# Minibinder design against a JAB domain-containing protein from Cytophagales

Target sequence: MKISFYRWLCLTIGLRRRGKGIRESGAFLIGKVGSTRISKIIFYDELDPNAFKSGIIELEGLGHGKLAEMLKNFRGEVLADIHTHPIGCSTRQSDSDRRHPMVRLKGHIAFIAPDFALNKFLMPKDCSAYLYEGSFKWRTLYDRDFPLKVVIV

Starting binder: MKEVKKFLKKFGKFLIESEEDKEDFEEFAKTLLEALKDDEDVDSLLEFMLRQYEFALKENYGEKVEEKLDRFEEILERIREIWEREKRR

Structure prediction before any mutation:
């Protein structure tokens, strides 16, 4: 997957602002159907205003319906999701993260960003990346297999 | 925020080289304007952007990114100046 620098700023500024230094935030990373370029960001609170209030990010059926409508209008598909972890915590998936995949499709990729996105900078390699293998099984993607690059064009 | 918005439109004309970048820059401009309205620590926000640009430049071009980085920093400083002037109104 690739993302432009400007779209990456939209994401990282958006995660930072929504987290307010005190809570996790997250988003779907969207590309046009058939593309591996991220060209749209949908933050979870755009789908459900209460998405970040409980400390566990969860979408209800109405939020899934709104996502489906936005994807149809954009002619897009979900390429990945991302959410933040608290300041000082690891970016390893928790048991709760593993049990609640945002997309239940084999090959879906989840990123976890550190420190509520409050660090002096945030780049893809500062995140952990996980591949969904179905049946709540995940594989960690490392270094050479890291699936996201910020491009300047 | 009218003057910051005008500046971002001029800035985008110099940096947008493709239609894909045009849409991404426009969304970035909206994102930045909303962030600036929140009266957040603007210096921290602009530093965040500058550091990410530095890293992205090095990942894309390797070495010799100082000129591009200096230009981006100048643009961010101009944004800060315009923002401060508008805030005082």
């Amino acid at each position: 997957m690739k993302i432009s620098f400007y779209r990456w700023l939209c994401l990282t500024i958006g995660l930072r602002r929504r987290g307010k230094g005190i809570r996790e935030s997250g988003a779907f990373l969207i590309g046009k159907v058939g593309s591996t370029r991220i060209s749209k960001i949908i933050f979870y609170d755009e789908l459900d205003p209460n998405a970040f209030k409980s400390g566990i990010i969860e979408l209800e059926g109405l939020g899934h319906g709104k996502l489906a409508e936005m994807l149809k209008n954009f002619r897009g598909e979900v390429l990945a999701d991302i959410h933040t972890h608290p300041i000082g915590c690891s970016t390893r998936q928790s048991d709760s993260d593993r049990r609640h995949p945002m997309v239940r499709l084999k090959g879906h990729i989840a990123f976890i960003a550190p420190d509520f996105a409050l660090n002096k900078f945030l780049m893809p390699k500062d995140c952990s990346a996980y591949l969904y293998e179905g049946s709540f099984k995940w594989r960690t993607l490392y270094d050479r297999d890291f699936p996201l690059k910020v491009v300047i064009v | 925020m009218k003057e910051v918005k005008k500046f971002l439109k001029k800035f985008g004309k110099f940096l947008i080289e493709s239609e894909e970048d045009k849409e991404d820059f426009e969304e970035f401009a909206k994102t930045l304007l909303e962030a600036l309205k929140d009266d957040e620590d603007v210096d921290s926000l602009l530093e965040f952007m500058l550091r990410q640009y530095e890293f992205a430049l090095k990942e894309n071009y390797g070495e010799k990114v100082e000129e591009k980085l200096d230009r981006f920093e100048e643009i961010l400083e101009r944004i800060r100046e315009i923002w401060e002037r508008e805030k005082r109104r």

All structures and binding effects here were computed, and no binder was made or tested.

## 1. E23Q + F25I + A35E + Q52W

With E23Q + F25I + A35E + Q52W, the binder was predicted to bind far worse. No reliable complex emerged, leaving the cause uncertain. Binder Gln52 had hydrogen-bonded to target Thr12 and the Leu122 backbone, in a site that tryptophan may have overfilled.

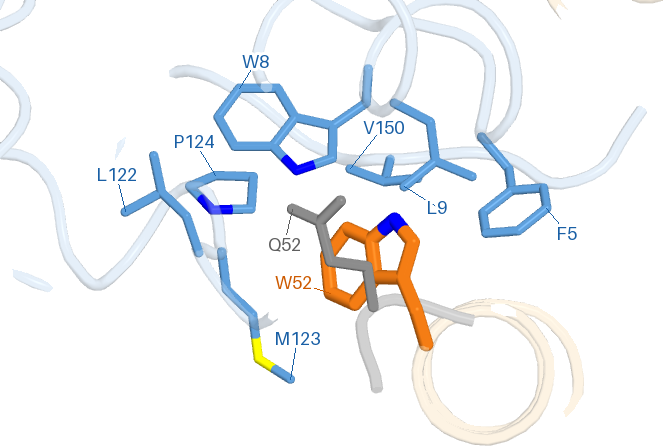
Q52W near target Leu9, Leu122 and Met123, with the old side chain gray, the new one orange and target residues blue. Throughout, dashed lines are the polar contacts of just the one model drawn; only those that persist from model to model count as bonds in the text.

## 2. E20D + E27D

E20D + E27D appeared to have little effect on predicted binding, and neither was kept. On binder helix 2, Asp20 still touched target Arg37 but lacked the former salt bridge. Asp27 gave up target Cys10 and paired with Arg7, perhaps compensating.

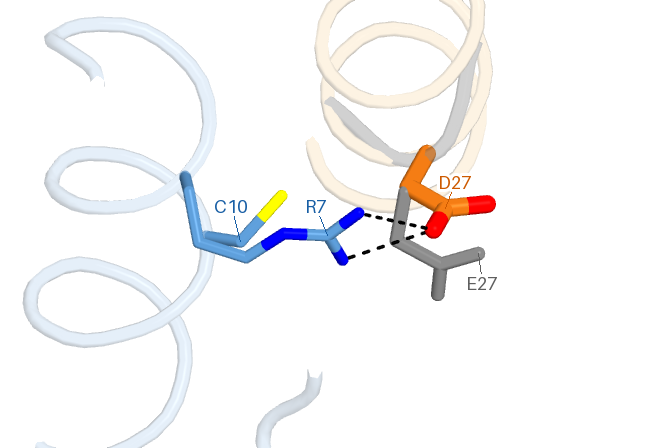
E27D with target Arg7 and Cys10.

## 3. D21V + N60L

Introducing D21V + N60L greatly decreased predicted affinity. Binder Val21 traded a salt bridge to target Arg37 for contact with Tyr6 and Val153. On binder helix 3, Leu60 could not reproduce asparagine's hydrogen bonds to the backbone of target Val150 and Ile152. Either polar loss could have contributed.

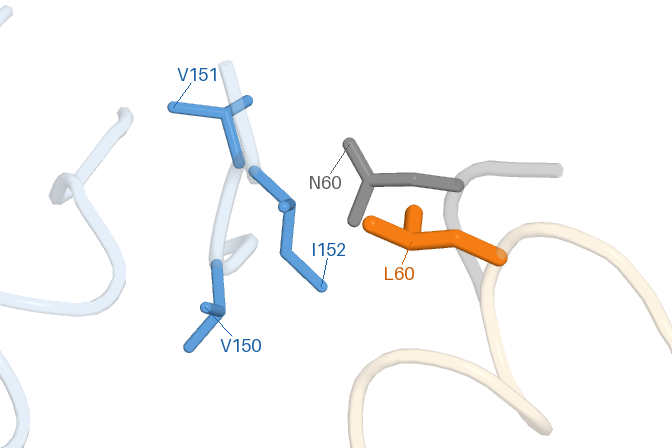
N60L with target Val150, Val151 and Ile152.

## 4. E20L + L57M

The binder carrying E20L + L57M was expected to bind worse. Its Leu20 left target Arg37 for Tyr6, while its Met57 retained contact with target Ile152. Binder Asp24 also lost its Arg37 salt bridge. Since candidate 2 had tolerated losing the bridge from position 20, this further disruption was a plausible cause.

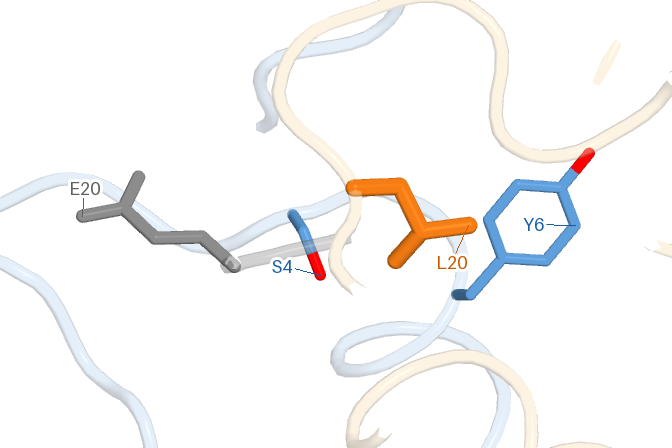
E20L with target Ser4 and Tyr6, with the old binder superimposed on the new pose.

## 5. D24Q + D38Y + M49L + A56M

D24Q + D38Y + M49L + A56M appeared to impair predicted binding severely, and the binder could not be placed reliably. The mutations removed the charges pairing binder Asp24 with target Arg7 and Arg37, and binder Asp38 with target Arg17. They also reshaped hydrophobic contacts, so no single cause could be identified.

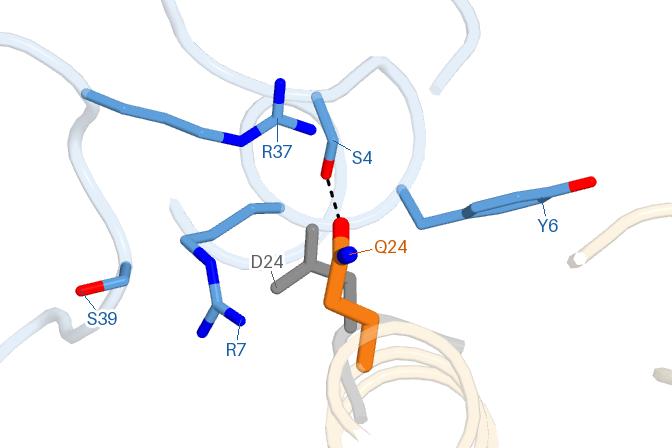
D24Q with target Ser4, Arg7 and Arg37.

## 6. F25Y + S44D

Introducing F25Y + S44D increased predicted affinity, and this candidate became the parent sequence. Binder Tyr25 kept an aromatic ring against target Tyr6. On helix 3, binder Asp44 replaced serine's hydrogen bond to target Arg16 with a salt bridge, and binder Ala35 settled against target Arg17. The added negative charge plausibly suited this basic surface, though neither mutation was tried alone.

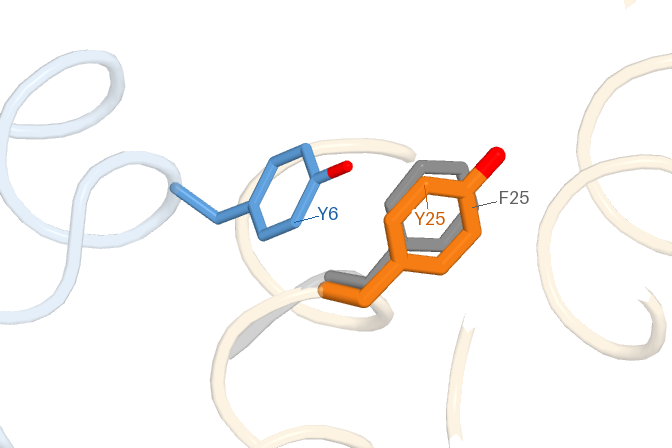
F25Y with target Tyr6.

## 7. L15Y + D38E + F55Q + K68R

With L15Y + D38E + F55Q + K68R, the binder was predicted to bind better, and all were carried into the new parent sequence. Binder Glu38 preserved the salt bridge to target Arg17, Gln55 still lay against target Phe121 and Met123, and Tyr15 made no lasting contact.

Binder Arg68, on helix 4, hydrogen-bonded to the backbone of the target's C-terminal Val153, which lysine had not done. Binder Tyr61 gained a hydrogen bond to the target Ile152 backbone. A firmer hold on this tail may have explained the gain.

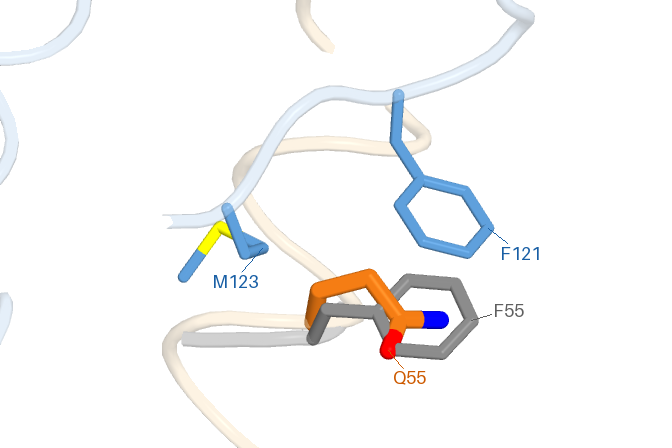
F55Q with target Phe121 and Met123.

## 8. F11Y + F48A

F11Y + F48A appeared to leave predicted binding about the same and was not kept. Binder position 11 remained marginal. Binder Ala48 lost the ring's contacts with target Thr12, Ile13, Arg16 and Phe121, retaining only Lys120, while binder Asp44 switched its salt bridge from Arg16 to Lys120. The contacts did not explain why so large a loss was tolerated.

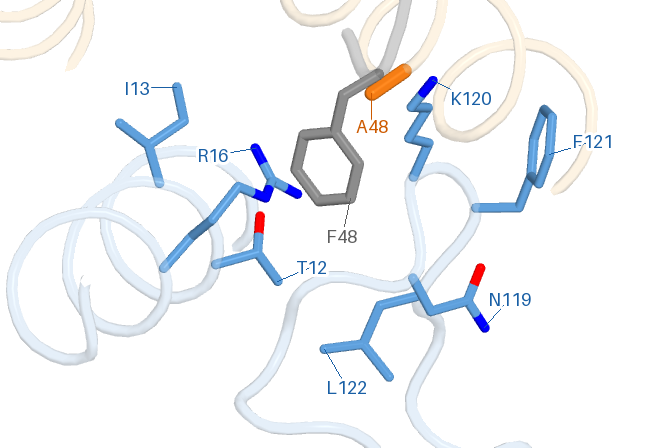
F48A with target Thr12, Ile13, Arg16, Lys120 and Phe121.

## 9. F28W + E38Y + E59R + R68Y

Introducing F28W + E38Y + E59R + R68Y decreased predicted affinity. Binder Trp28 kept contact with target Tyr6 and Leu9, and binder Arg59 gained a salt bridge to target Asp126. The new tyrosines, however, lost the bridge to target Arg17 and the hydrogen bond to Val153, which probably outweighed that gain.

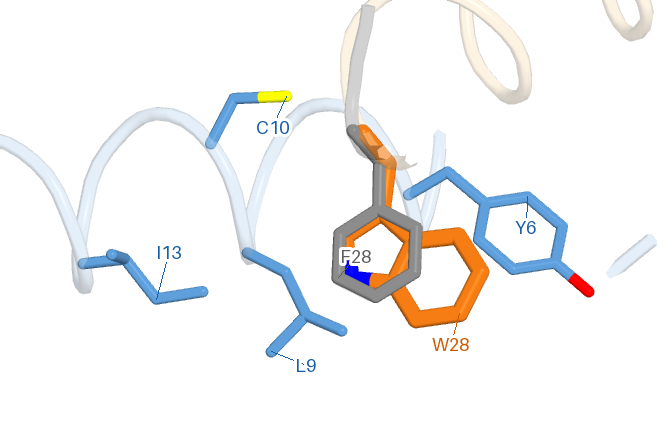
F28W with target Tyr6, Leu9, Cys10 and Ile13.

## 10. D21T + N60W

The binder with D21T + N60W was expected to bind worse. Its Thr21 gained a hydrogen bond to the target Val153 backbone. Its Trp60 covered target Lys149, Val151 and Ile152 but lacked asparagine's backbone hydrogen bonds, and binder Tyr53 and Tyr61 lost hold of Ile152. Bulk seemed a poor substitute for polar pairing here.

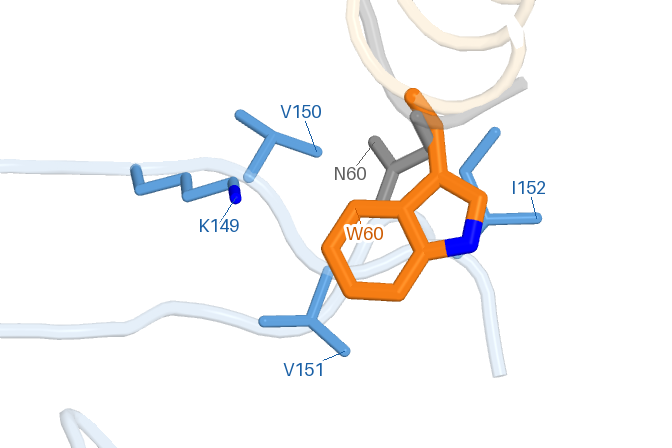
N60W with target Lys149, Val150, Val151 and Ile152.

## 11. E47D + R51G

E47D + R51G appeared to make little difference to predicted binding, so the parent sequence stood. Binder Gly51 largely gave up arginine's contact with target Lys120 and Phe121. Binder Asp47 formed a new salt bridge to Lys120, possibly offsetting the loss.

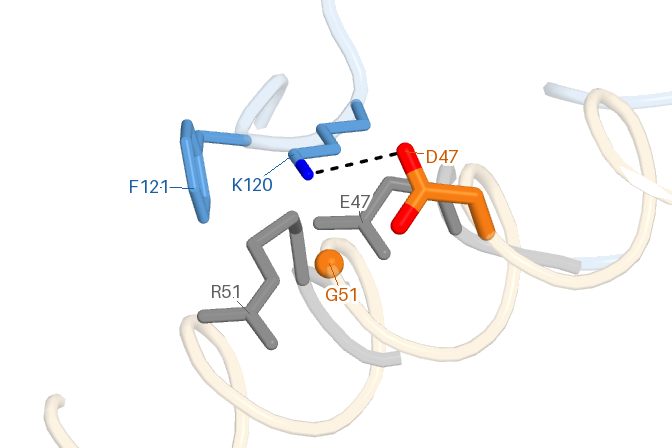
R51G and E47D with target Lys120 and Phe121.

## 12. E27D + D44A

Introducing E27D + D44A left predicted affinity essentially unchanged, and neither was kept. Binder Ala44 lost the salt bridge to target Arg16, while binder Asp27 again exchanged target Cys10 for a bridge to Arg7. Either these effects balanced, or Asp44 mattered less than candidate 6 had suggested.

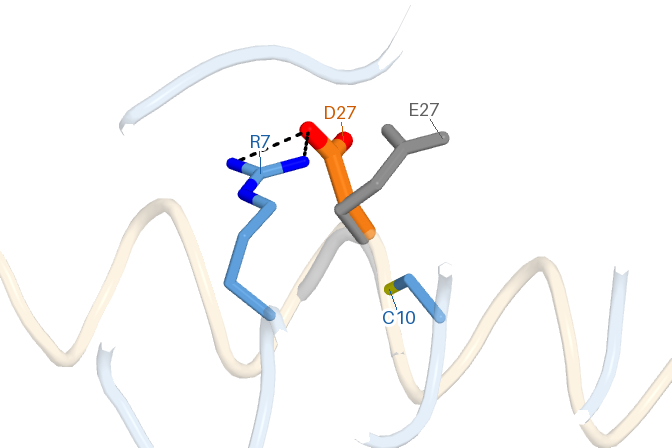
E27D with target Arg7 and Cys10.

## 13. E27D + I82L

With E27D + I82L, the binder was predicted to bind about equally well, and the parent sequence was retained. Binder position 82 made no stable target contact with either side chain. Binder Asp27 once more paired with target Arg7 and left Cys10, suggesting an even trade.

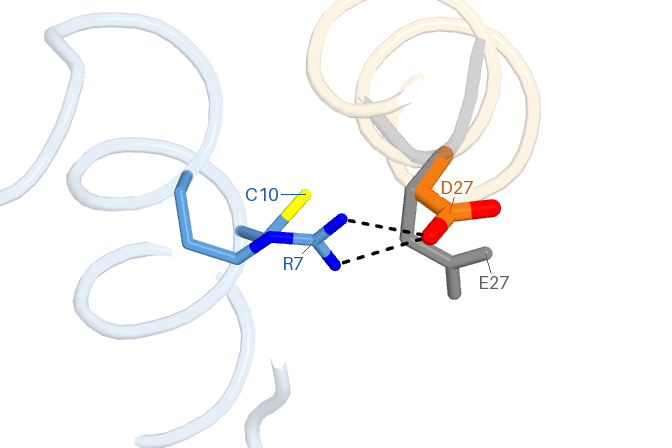
E27D with target Arg7 and Cys10.

## 14. D24T + D44W

D24T + D44W appeared to impair predicted binding greatly. Binder Thr24 hydrogen-bonded to target Arg7 but lost the salt bridges to Arg7 and Arg37 and the hydrogen bond to Ser4. Binder Trp44 lay against target Arg16 and Lys120 without a complementary charge. Since candidate 12 had tolerated alanine at 44, the loss of Asp24 or tryptophan's bulk was the likelier cause.

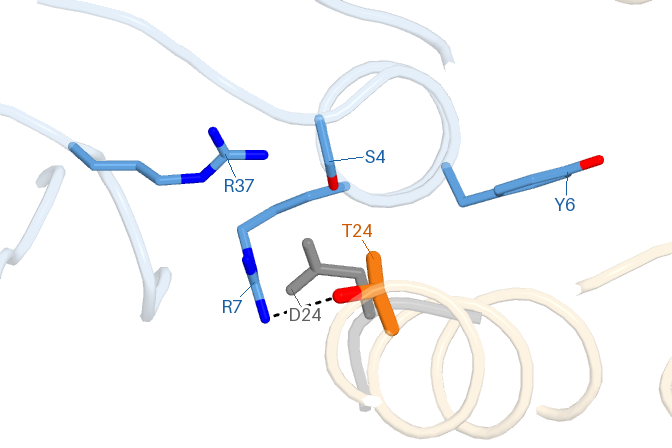
D24T with target Ser4, Tyr6, Arg7 and Arg37.

## 15. F11W + E27I + L45A + E59A

Introducing F11W + E27I + L45A + E59A sharply decreased predicted affinity. Binder Trp11 reached target Tyr6, and binder position 59 stayed peripheral. Binder Ile27 only grazed target Arg7 and Cys10, Ala45 no longer reached target Ile13, and Arg68 lost its hydrogen bond to the target's tail. A looser fit along the target helix may have contributed.

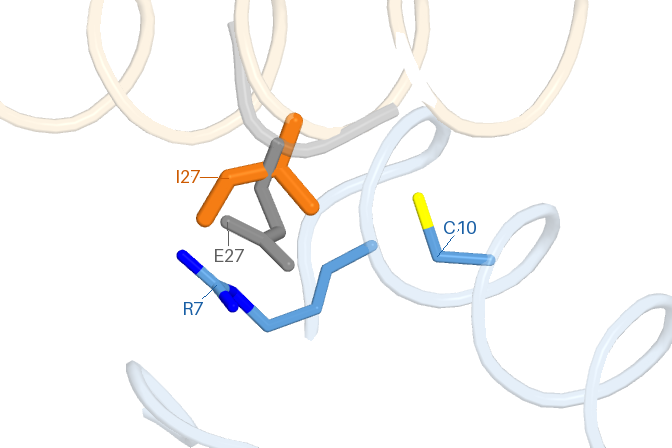
E27I with target Arg7 and Cys10.

## 16. N60D + Y61M

The binder carrying N60D + Y61M was expected to bind worse. Its Asp60, lacking asparagine's amide donor, lost the hydrogen bonds to the target Val150 and Ile152 backbone. Its Met61 lost tyrosine's hold on target Ile152 and Val153. Releasing the tail probably accounted for the decline.

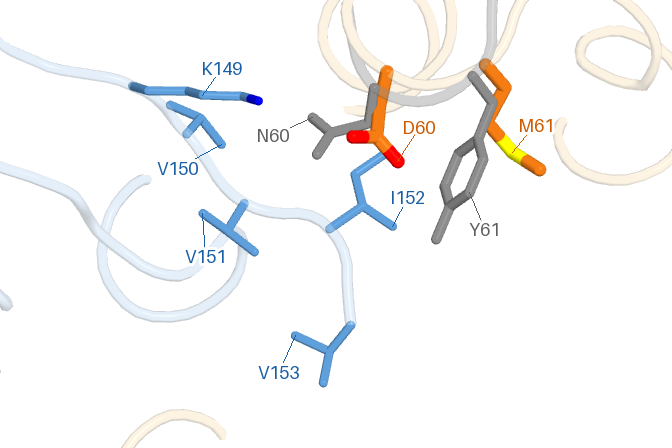
N60D and Y61M with target Lys149 through Val153.

## 17. Y25W + F48Y + Y53W + Y61L

Y25W + F48Y + Y53W + Y61L appeared to weaken predicted binding severely. The binder's new tryptophans kept the same target partners, and its Tyr48 added hydrogen bonds to the target Thr12 and Ala117 backbone. However, binder Leu61 lost the target's tail, and binder Gln52 lost its snug fit against target Phe121 and Leu122. Those losses, or crowding by the larger rings, may have been responsible.

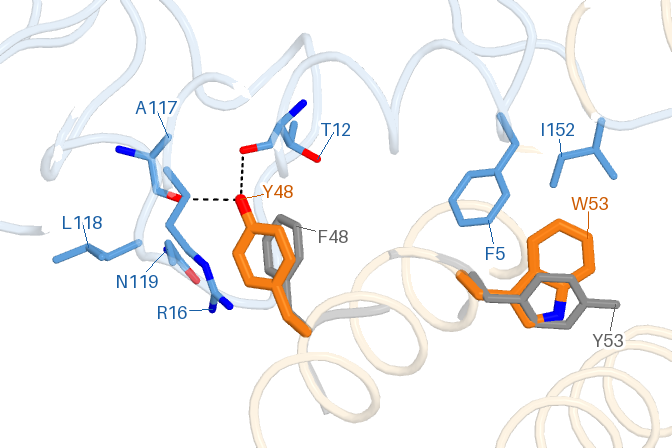
F48Y and Y53W with target Phe5, Thr12, Arg16, Ala117 and Ile152.

## Final design

Candidate 7 was the best overall, carrying L15Y + F25Y + D38E + S44D + F55Q + K68R. It was predicted to bind better than the starting binder, with a confidently modelled interface.

Final sequence: MKEVKKFLKKFGKFYIESEEDKEDYEEFAKTLLEALKEDEDVDDLLEFMLRQYEQALKENYGEKVEERLDRFEEILERIREIWEREKRR

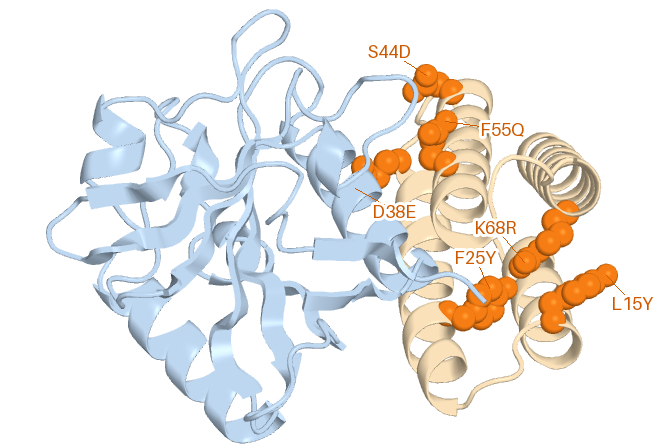
The final complex, with the target pale blue, the binder pale orange and side chains that differ from the start as orange spheres.

## What the predictions favored

Most mutations were tried in groups, so these preferences were inferred. The predictions favored acidic binder residues facing the target's arginines, especially Asp24 opposite Arg7 and Arg37, with Glu34 and Glu38 opposite Arg17. Either acid suited binder position 27.

At the target's C-terminal tail, they favored backbone hydrogen bonding from binder Asn60, Tyr61 and Arg68. Between these regions, binder Tyr25 and Phe28 supplied rings against target Tyr6, Leu45 supplied hydrophobic contact with target Ile13, and Gln52 supplied an amide for target Thr12 and Leu122.

Binder Asp44, Phe48 and Arg51 could each be trimmed, alongside another mutation, with little predicted cost. The changes to avoid were neutralizing Asp24, replacing Asn60 or Tyr61, and trading polar contacts for bulky hydrophobic side chains, since every candidate that did so was predicted to bind worse.